Researcher: How does a nanobody hold a site that mixes basic side chains, an acidic patch and exposed hydrophobic groups? Our target is a CopG family transcriptional regulator from Myxococcia.

The target sequence is MPKHQRKLRIYISADALALLKHLDYPCSEEVLASAKRVEGLEDEGMDYELSGTRDDFESLAGWVAGDANHADRRQKRKLALLLALSDALEAVL

The starting nanobody is QVQLQESGGGLVQAGGSLRLSCAVSGITVSDSVMYWYRQAPGKQRELVAIIYKDGKILYADSAKGRFTISRDNTKNTVYLQMDNLKPEDTAVYYCNADYRGDEYWGQGTQVTVSS

The two are predicted to dock like this:
Amino acid sequence: MPKHQRKLRIYISADALALLKHLDYPCSEEVLASAKRVEGLEDEGMDYELSGTRDDFESLAGWVAGDANHADRRQKRKLALLLALSDALEAVL
Amino acid sequence: QVQLQESGGGLVQAGGSLRLSCAVSGITVSDSVMYWYRQAPGKQRELVAIIYKDGKILYADSAKGRFTISRDNTKNTVYLQMDNLKPEDTAVYYCNADYRGDEYWGQGTQVTVSS
């Protein structure tokens, strides 16, 4: 780690993690590597914890918001996952 | 200096209630993501509840419907109201804050629920 910073945490579904892996944003390598399966959050629909520095999460939120703003409306599932990702990231930023 | 101090733990019979407090100084609760964790002997620390900066809340399944996280920004304090307590809720409960990328932990308060 180039900084001594503690990392922020978000909780996301397995489908949202799969989408992030597919999109492979430039800022996402360490965040995706941090993915840890979590139990006991099934009622919330959360399957994974992702950790990242504030800088990485801010960059990721920008990419996610950009894709959400330009998503083809026929891609309703993808858009829903992008909005959920944006909400999760903004909640800790 | 940042300090998180938990209080309100103790011994209670099953079915009872406790209210935990986390008094925070040195950082602003309203500008933090605030967490409650718990750790039972021999087990890994587990998430109980989160209150985000905008007031959104997440509960672990084990807490949902029985526990309520809240905060009072004017007192810079976070609470965990625990109702209908069960012996499996016995643990040390920790307050945790993420403030601007820095993480802070309290010392913990013991909750013991007897059957």

Modeller: It has to reconcile charge with shape. Initially, its CDR3 faces the target's Arg9, CDR2 meets Tyr11 and the helical Ala91 and Val92, and the framework lies against residues 40 to 44. Nanobody numbering is sequential. Every structure and outcome here is a prediction, with no affinity measurement behind it.

Researcher: What does D98N do? Asp98 in CDR3 forms a salt bridge with the target's Arg9.

Modeller: The model makes this candidate more likely to bind, so it becomes the parent sequence. Asn98 hydrogen-bonds to the target's Lys7 backbone, and the binder's Asp102 gains contact with Arg6. An amide can donate hydrogen bonds, which may suit this spot better than another acid.

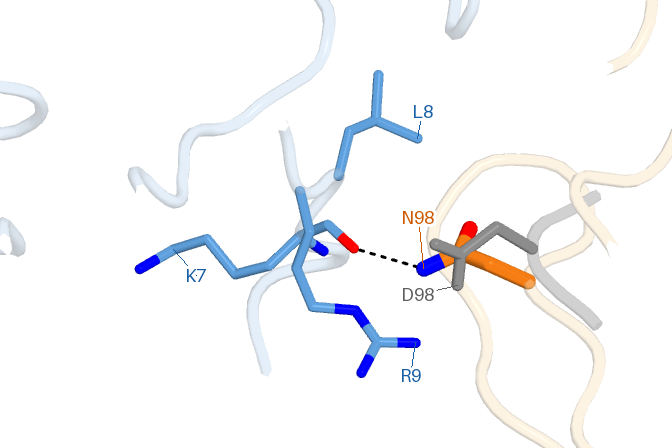
D98N beside target Lys7, Leu8 and Arg9, with the old side chain gray, the new one orange and target residues blue. Only one of the repeated predictions is pictured each time, with dashes for its possible hydrogen bonds; the text follows the consensus of the predictions, so the two can differ.

Researcher: And Y35W, where CDR1's Tyr35 rests against Arg9?

Modeller: Binding is less likely, by the model. Trp35 touches both Arg9 and Tyr11, but the binder's Gly101 loses its backbone hydrogen bond with Lys7. The larger ring may displace CDR3.

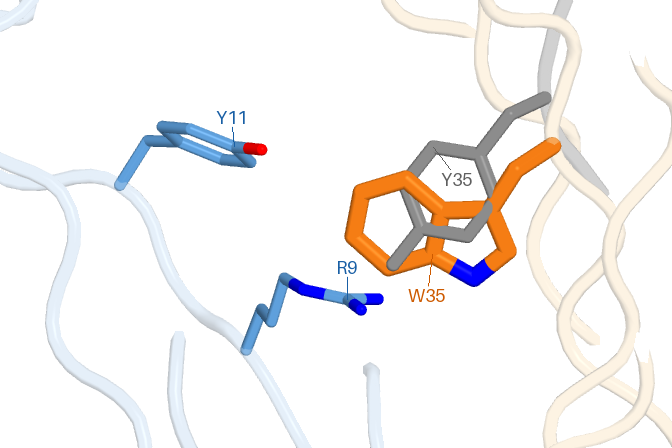
Y35W with target Arg9 and Tyr11.

Researcher: In CDR3, Asp102 lies against Arg6 and makes a salt bridge with it. What about D102Y?

Modeller: The prediction hardly moves, and the parent sequence stays. Tyr102 touches and hydrogen-bonds to Arg6, perhaps replacing the ion pair. Framework contacts increase, while the binder's Tyr35 loses touch with Arg9.

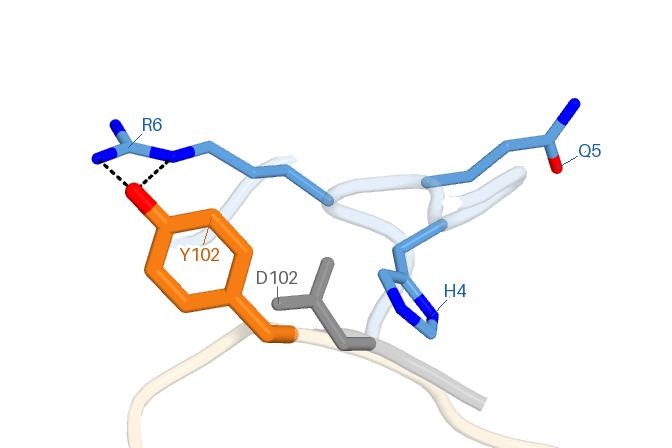
D102Y near target His4, Gln5 and Arg6.

Researcher: K56H alters a CDR2 lysine that only grazes the target's Asp87.

Modeller: That candidate is about as likely to bind, by the model, and is not kept. His56 finds no lasting contact, suggesting a peripheral position.

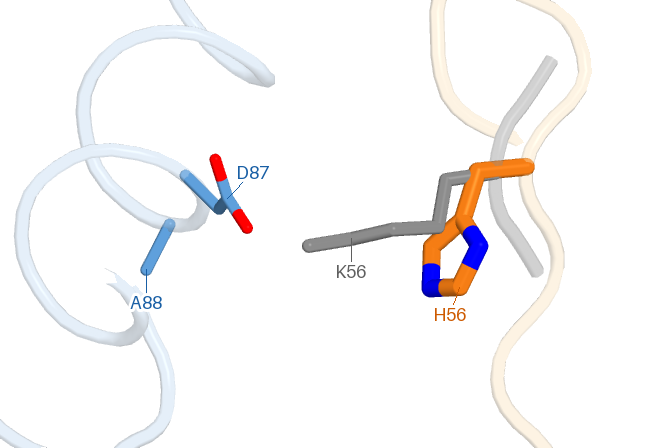
K56H near target Asp87 and Ala88.

Researcher: Ile50 in CDR2 sits against the target's Tyr11. How does I50Y fare?

Modeller: The model rates it less likely to bind. Tyr50 still meets Tyr11, and the binder's Tyr37 gains a hydrogen bond there. Those contacts don't explain the decline, though the ring may fit poorly.

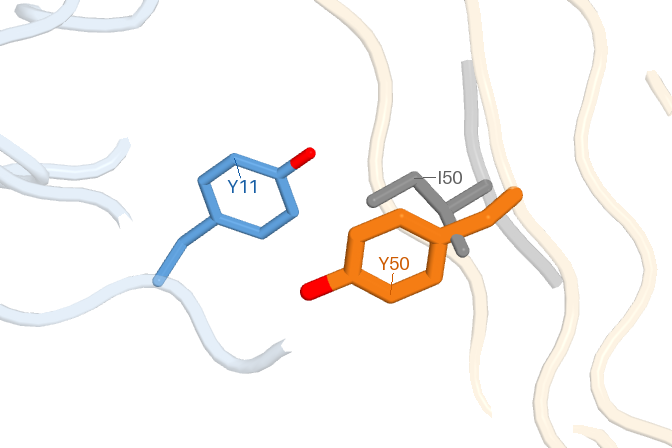
I50Y with target Tyr11.

Researcher: Take Y52L+K53T+G101E. In CDR2, Tyr52 covers Ala91 and Val92, while Lys53 touches Val92 and bonds to the Leu93 backbone, near the like-charged Arg54. Gly101 pairs backbones with Lys7.

Modeller: This one is far less likely to bind, by the model. Leu52 retains only Ala91, Thr53 bonds to the Ala91 backbone, and Glu101 contacts Arg6 and Arg54. The binder's residues 98 and 101 lose their bonds to Lys7, and Asp102 its packing against Arg6. Both loops seem disturbed, but no single change can be blamed.

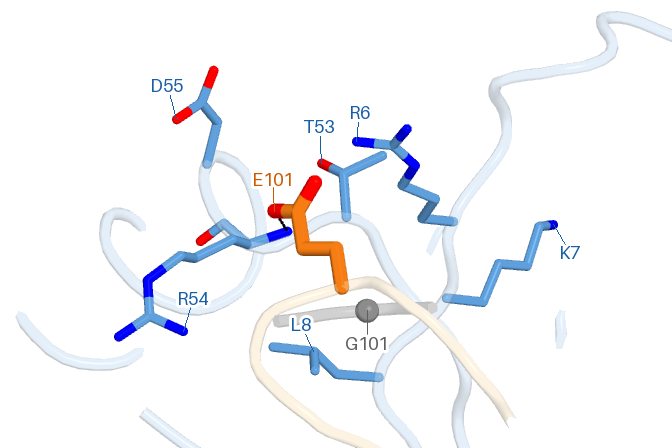
G101E with target Arg6, Lys7, Leu8, Thr53, Arg54 and Asp55.

Researcher: What of Y35F+L58I+R100Y? Tyr35 meets Arg9, CDR2's Leu58 touches Leu41, Glu44 and Met46, and CDR3's Arg100 brushes Arg6 and Leu8.

Modeller: Predicted binding is essentially level, so none is carried forward. Phe35 meets Arg9 and Tyr11, Ile58 keeps only Glu44, and Tyr100 stays marginal. Gains and losses could be cancelling.

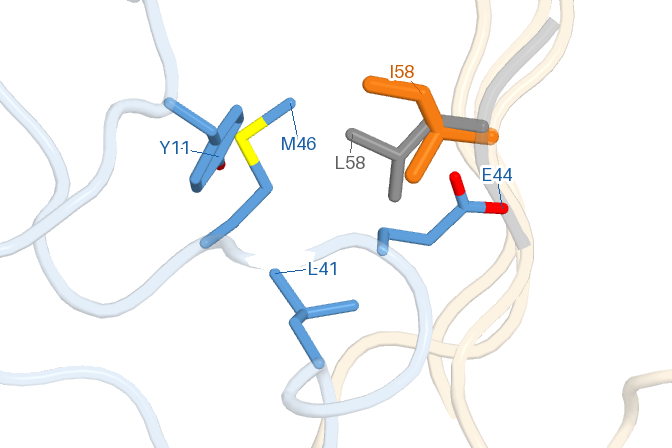
L58I with target Tyr11, Leu41, Glu44 and Met46.

Researcher: Suppose the change is just G101A, at the glycine whose backbone bonds to Lys7.

Modeller: By the model, it is less likely to bind. Ala101 only skims Arg6 and Lys7, without that bond. The binder's Asn98 and Tyr37 gain contacts, but Val33 and Tyr52 both leave the target's Val92. The methyl group may shift the nanobody's seating here.

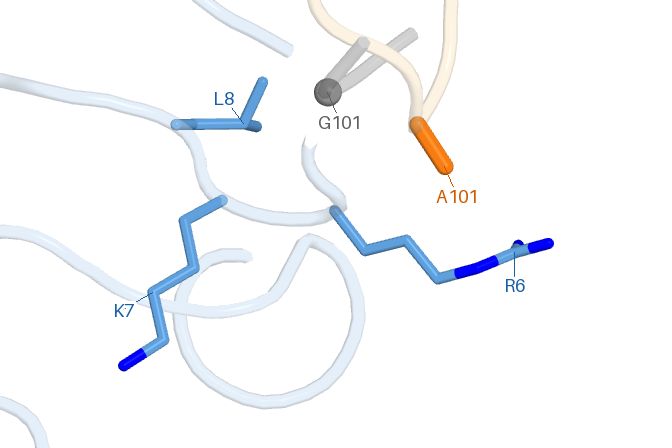
G101A with target Arg6, Lys7 and Leu8.

Researcher: And V33I+R100E+G101A? Val33 in CDR1 touches Val92, Arg100 brushes Arg6 and Leu8, and Gly101 bonds to Lys7.

Modeller: Together they are more likely to bind, by the model, and give the new parent sequence. Ile33 holds Val92, Glu100 only grazes Arg6, and Ala101 nestles against Arg6, Lys7 and Leu8 with the backbone bond intact. Since alanine alone does worse, it seems to depend on its companions. Isoleucine's extra bulk or the charge reversal near Arg6 might help, but neither is isolated.

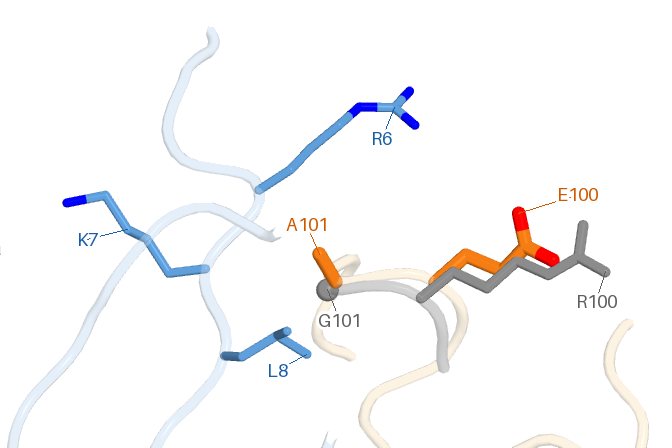
G101A and R100E with target Arg6, Lys7 and Leu8.

Researcher: How does I50Y do in this background, with Ile50 still against Tyr11?

Modeller: It is much less likely to bind, and the model cannot place the nanobody reliably. There are no new contacts to interpret, but both tyrosine candidates are consistent with limited room beside Tyr11.

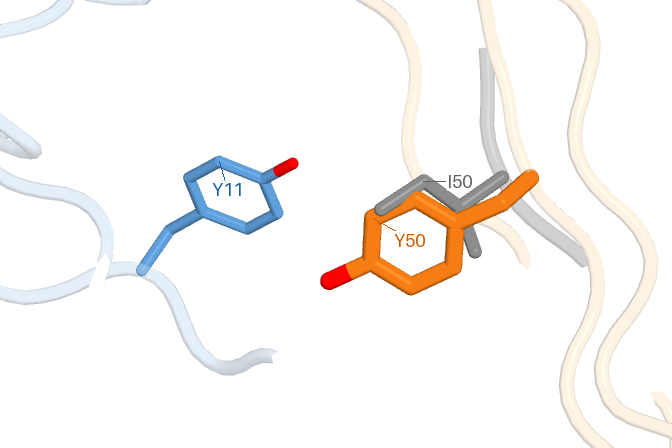
I50Y with target Tyr11.

Researcher: D102E lengthens the acid that touches and ion-pairs with Arg6.

Modeller: The model sees no real difference, and Asp102 stays. Glu102 preserves both interactions, probably because arginine's flexible side chain accommodates either length.

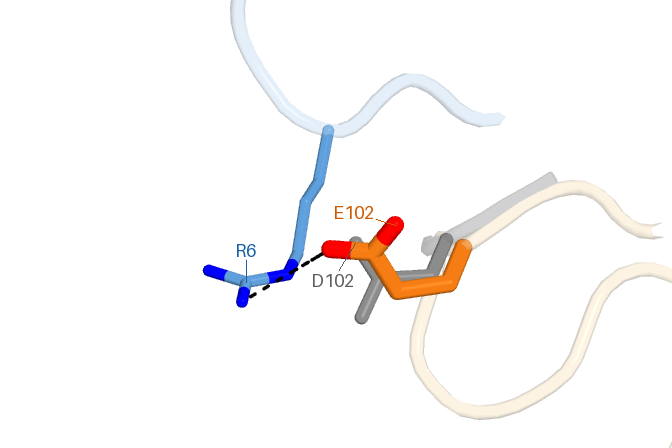
D102E with target Arg6.

Researcher: What happens with Y52V, given that Tyr52 spans Ala91 and Val92?

Modeller: Binding becomes far less likely, by the model. Val52 reaches Ala91 but not Val92. In the binder, Leu58 picks up Met46, while Lys64 loses Asp43. Valine seems too small to cover this hydrophobic patch, and the earlier leucine also misses Val92.

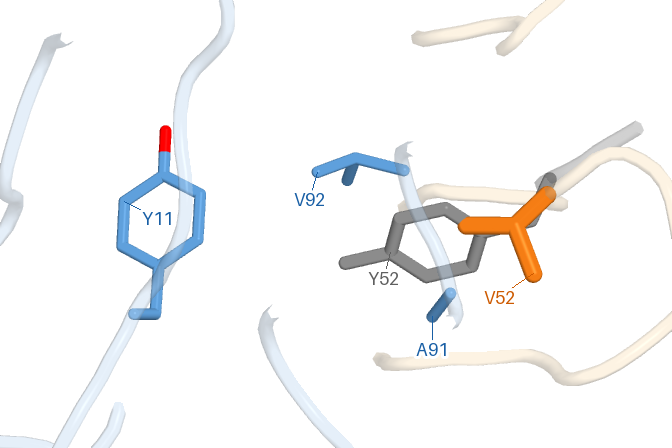
Y52V with target Tyr11, Ala91 and Val92.

Researcher: E103D shortens a CDR3 acid that forms a salt bridge with Arg9.

Modeller: The model finds it more likely to bind, and it takes over as the parent sequence. Asp103 makes the same salt bridge, so the contacts don't explain the gain. A shorter chain might cost less flexibility on binding.

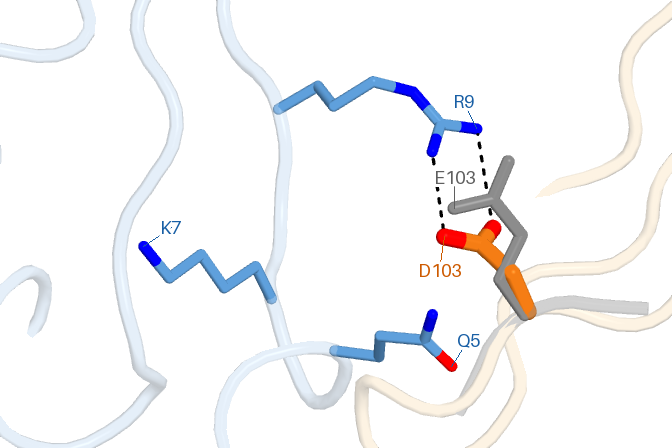
E103D with target Gln5, Lys7 and Arg9.

Researcher: Consider Y35Q+Y52I+D103I. Tyr35 leans on Arg9, Tyr52 covers Ala91 and Val92, and Asp103 pairs with Arg9.

Modeller: The combination is far less likely to bind, by the model, and yields no dependable arrangement. Removing both rings and the acid plausibly weakens separate parts of the interface, though their shares are unknown.

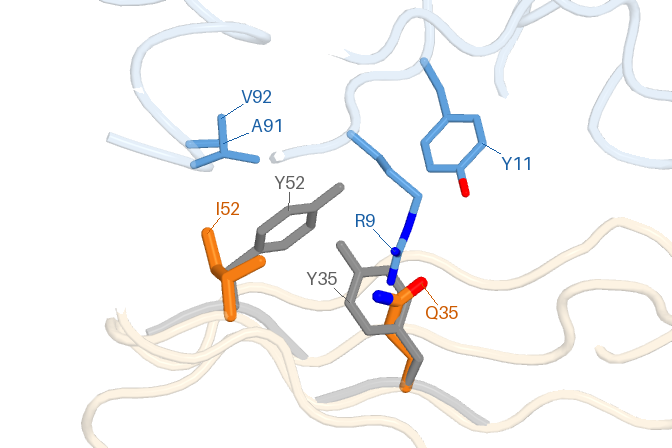
Y52I and Y35Q, overlaid on the parent sequence's pose, with target Arg9, Tyr11, Ala91 and Val92.

Researcher: And D103Y alone, replacing that same salt-bridging aspartate?

Modeller: The modelled likelihood of binding drops sharply. Tyr103 makes only glancing contact with Lys7 and Arg9. A neutral ring apparently cannot stand in for the carboxylate facing Arg9.

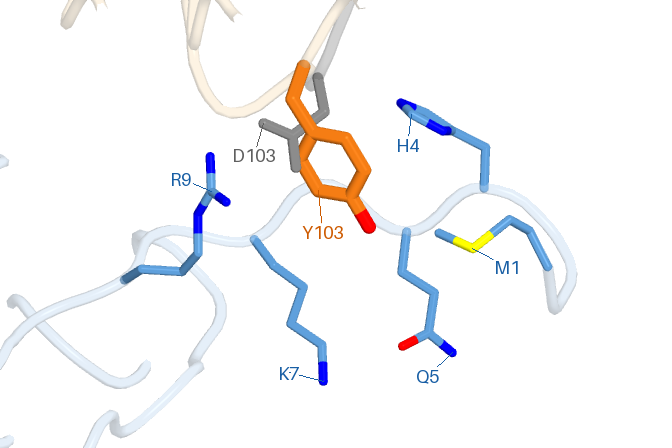
D103Y with target Met1, His4, Gln5, Lys7 and Arg9.

Researcher: What about I50M+A101E+D102Y? Ile50 meets Tyr11, Ala101 lies along Arg6, Lys7 and Leu8 with its backbone bond, and Asp102 pairs with Arg6.

Modeller: This candidate is less likely to bind, by the model. Met50 keeps Tyr11, and Glu101 retains alanine's contacts while adding salt bridges to Arg6 and Arg54. Tyr102 touches His4 and Arg6 but forms no ion pair. The richer contacts don't account for the decline, and the changes cannot be separated.

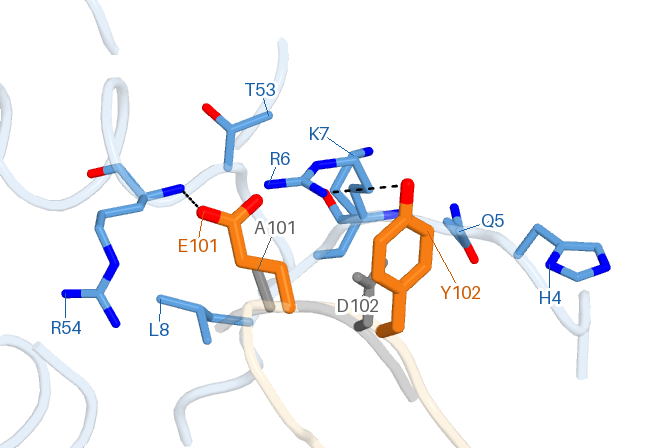
A101E and D102Y with target His4, Gln5, Arg6, Lys7, Leu8, Thr53 and Arg54.

Researcher: Which design comes out best overall?

Modeller: The one carrying V33I+D98N+R100E+G101A+E103D. By the model, it is far more likely to bind than the start, and its interface is confidently predicted.

Its sequence is QVQLQESGGGLVQAGGSLRLSCAVSGITVSDSIMYWYRQAPGKQRELVAIIYKDGKILYADSAKGRFTISRDNTKNTVYLQMDNLKPEDTAVYYCNANYEADDYWGQGTQVTVSS

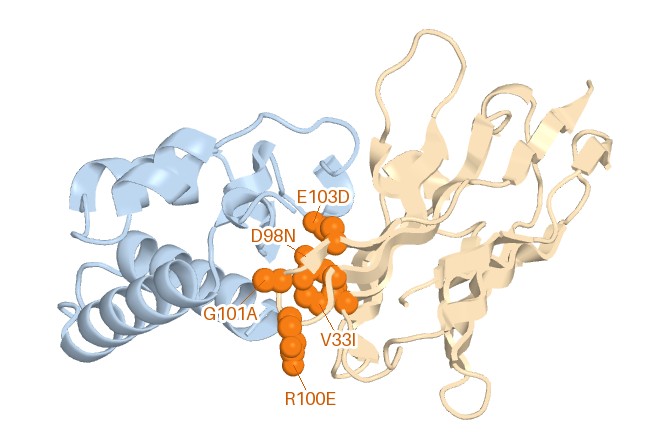
The whole final complex, with the target pale blue, the binder pale orange and side chains that differ from the start as orange spheres.

Researcher: So what does this target want from a binder?

Modeller: The predictions favor an acid at binder position 103, preferably aspartate, facing the target's Arg9, which Tyr35, Tyr37 and Asn96 also engage. They favor Asn98 and a small residue at 101 bonding to the Lys7 backbone, with alanine helpful only as part of the combination with Ile33 and Glu100. Position 102 accepts aspartate, glutamate or tyrosine against Arg6.

On the hydrophobic side, they favor Ile50 against Tyr11 and Tyr52 across Ala91 and Val92, with Ile33 alongside. The framework's Asp61 and Lys64 hold the target's acidic stretch, though no candidate varies them. The predictions argue against tryptophan at 35, tyrosine at 50, shrinking Tyr52 and losing the charge at 103.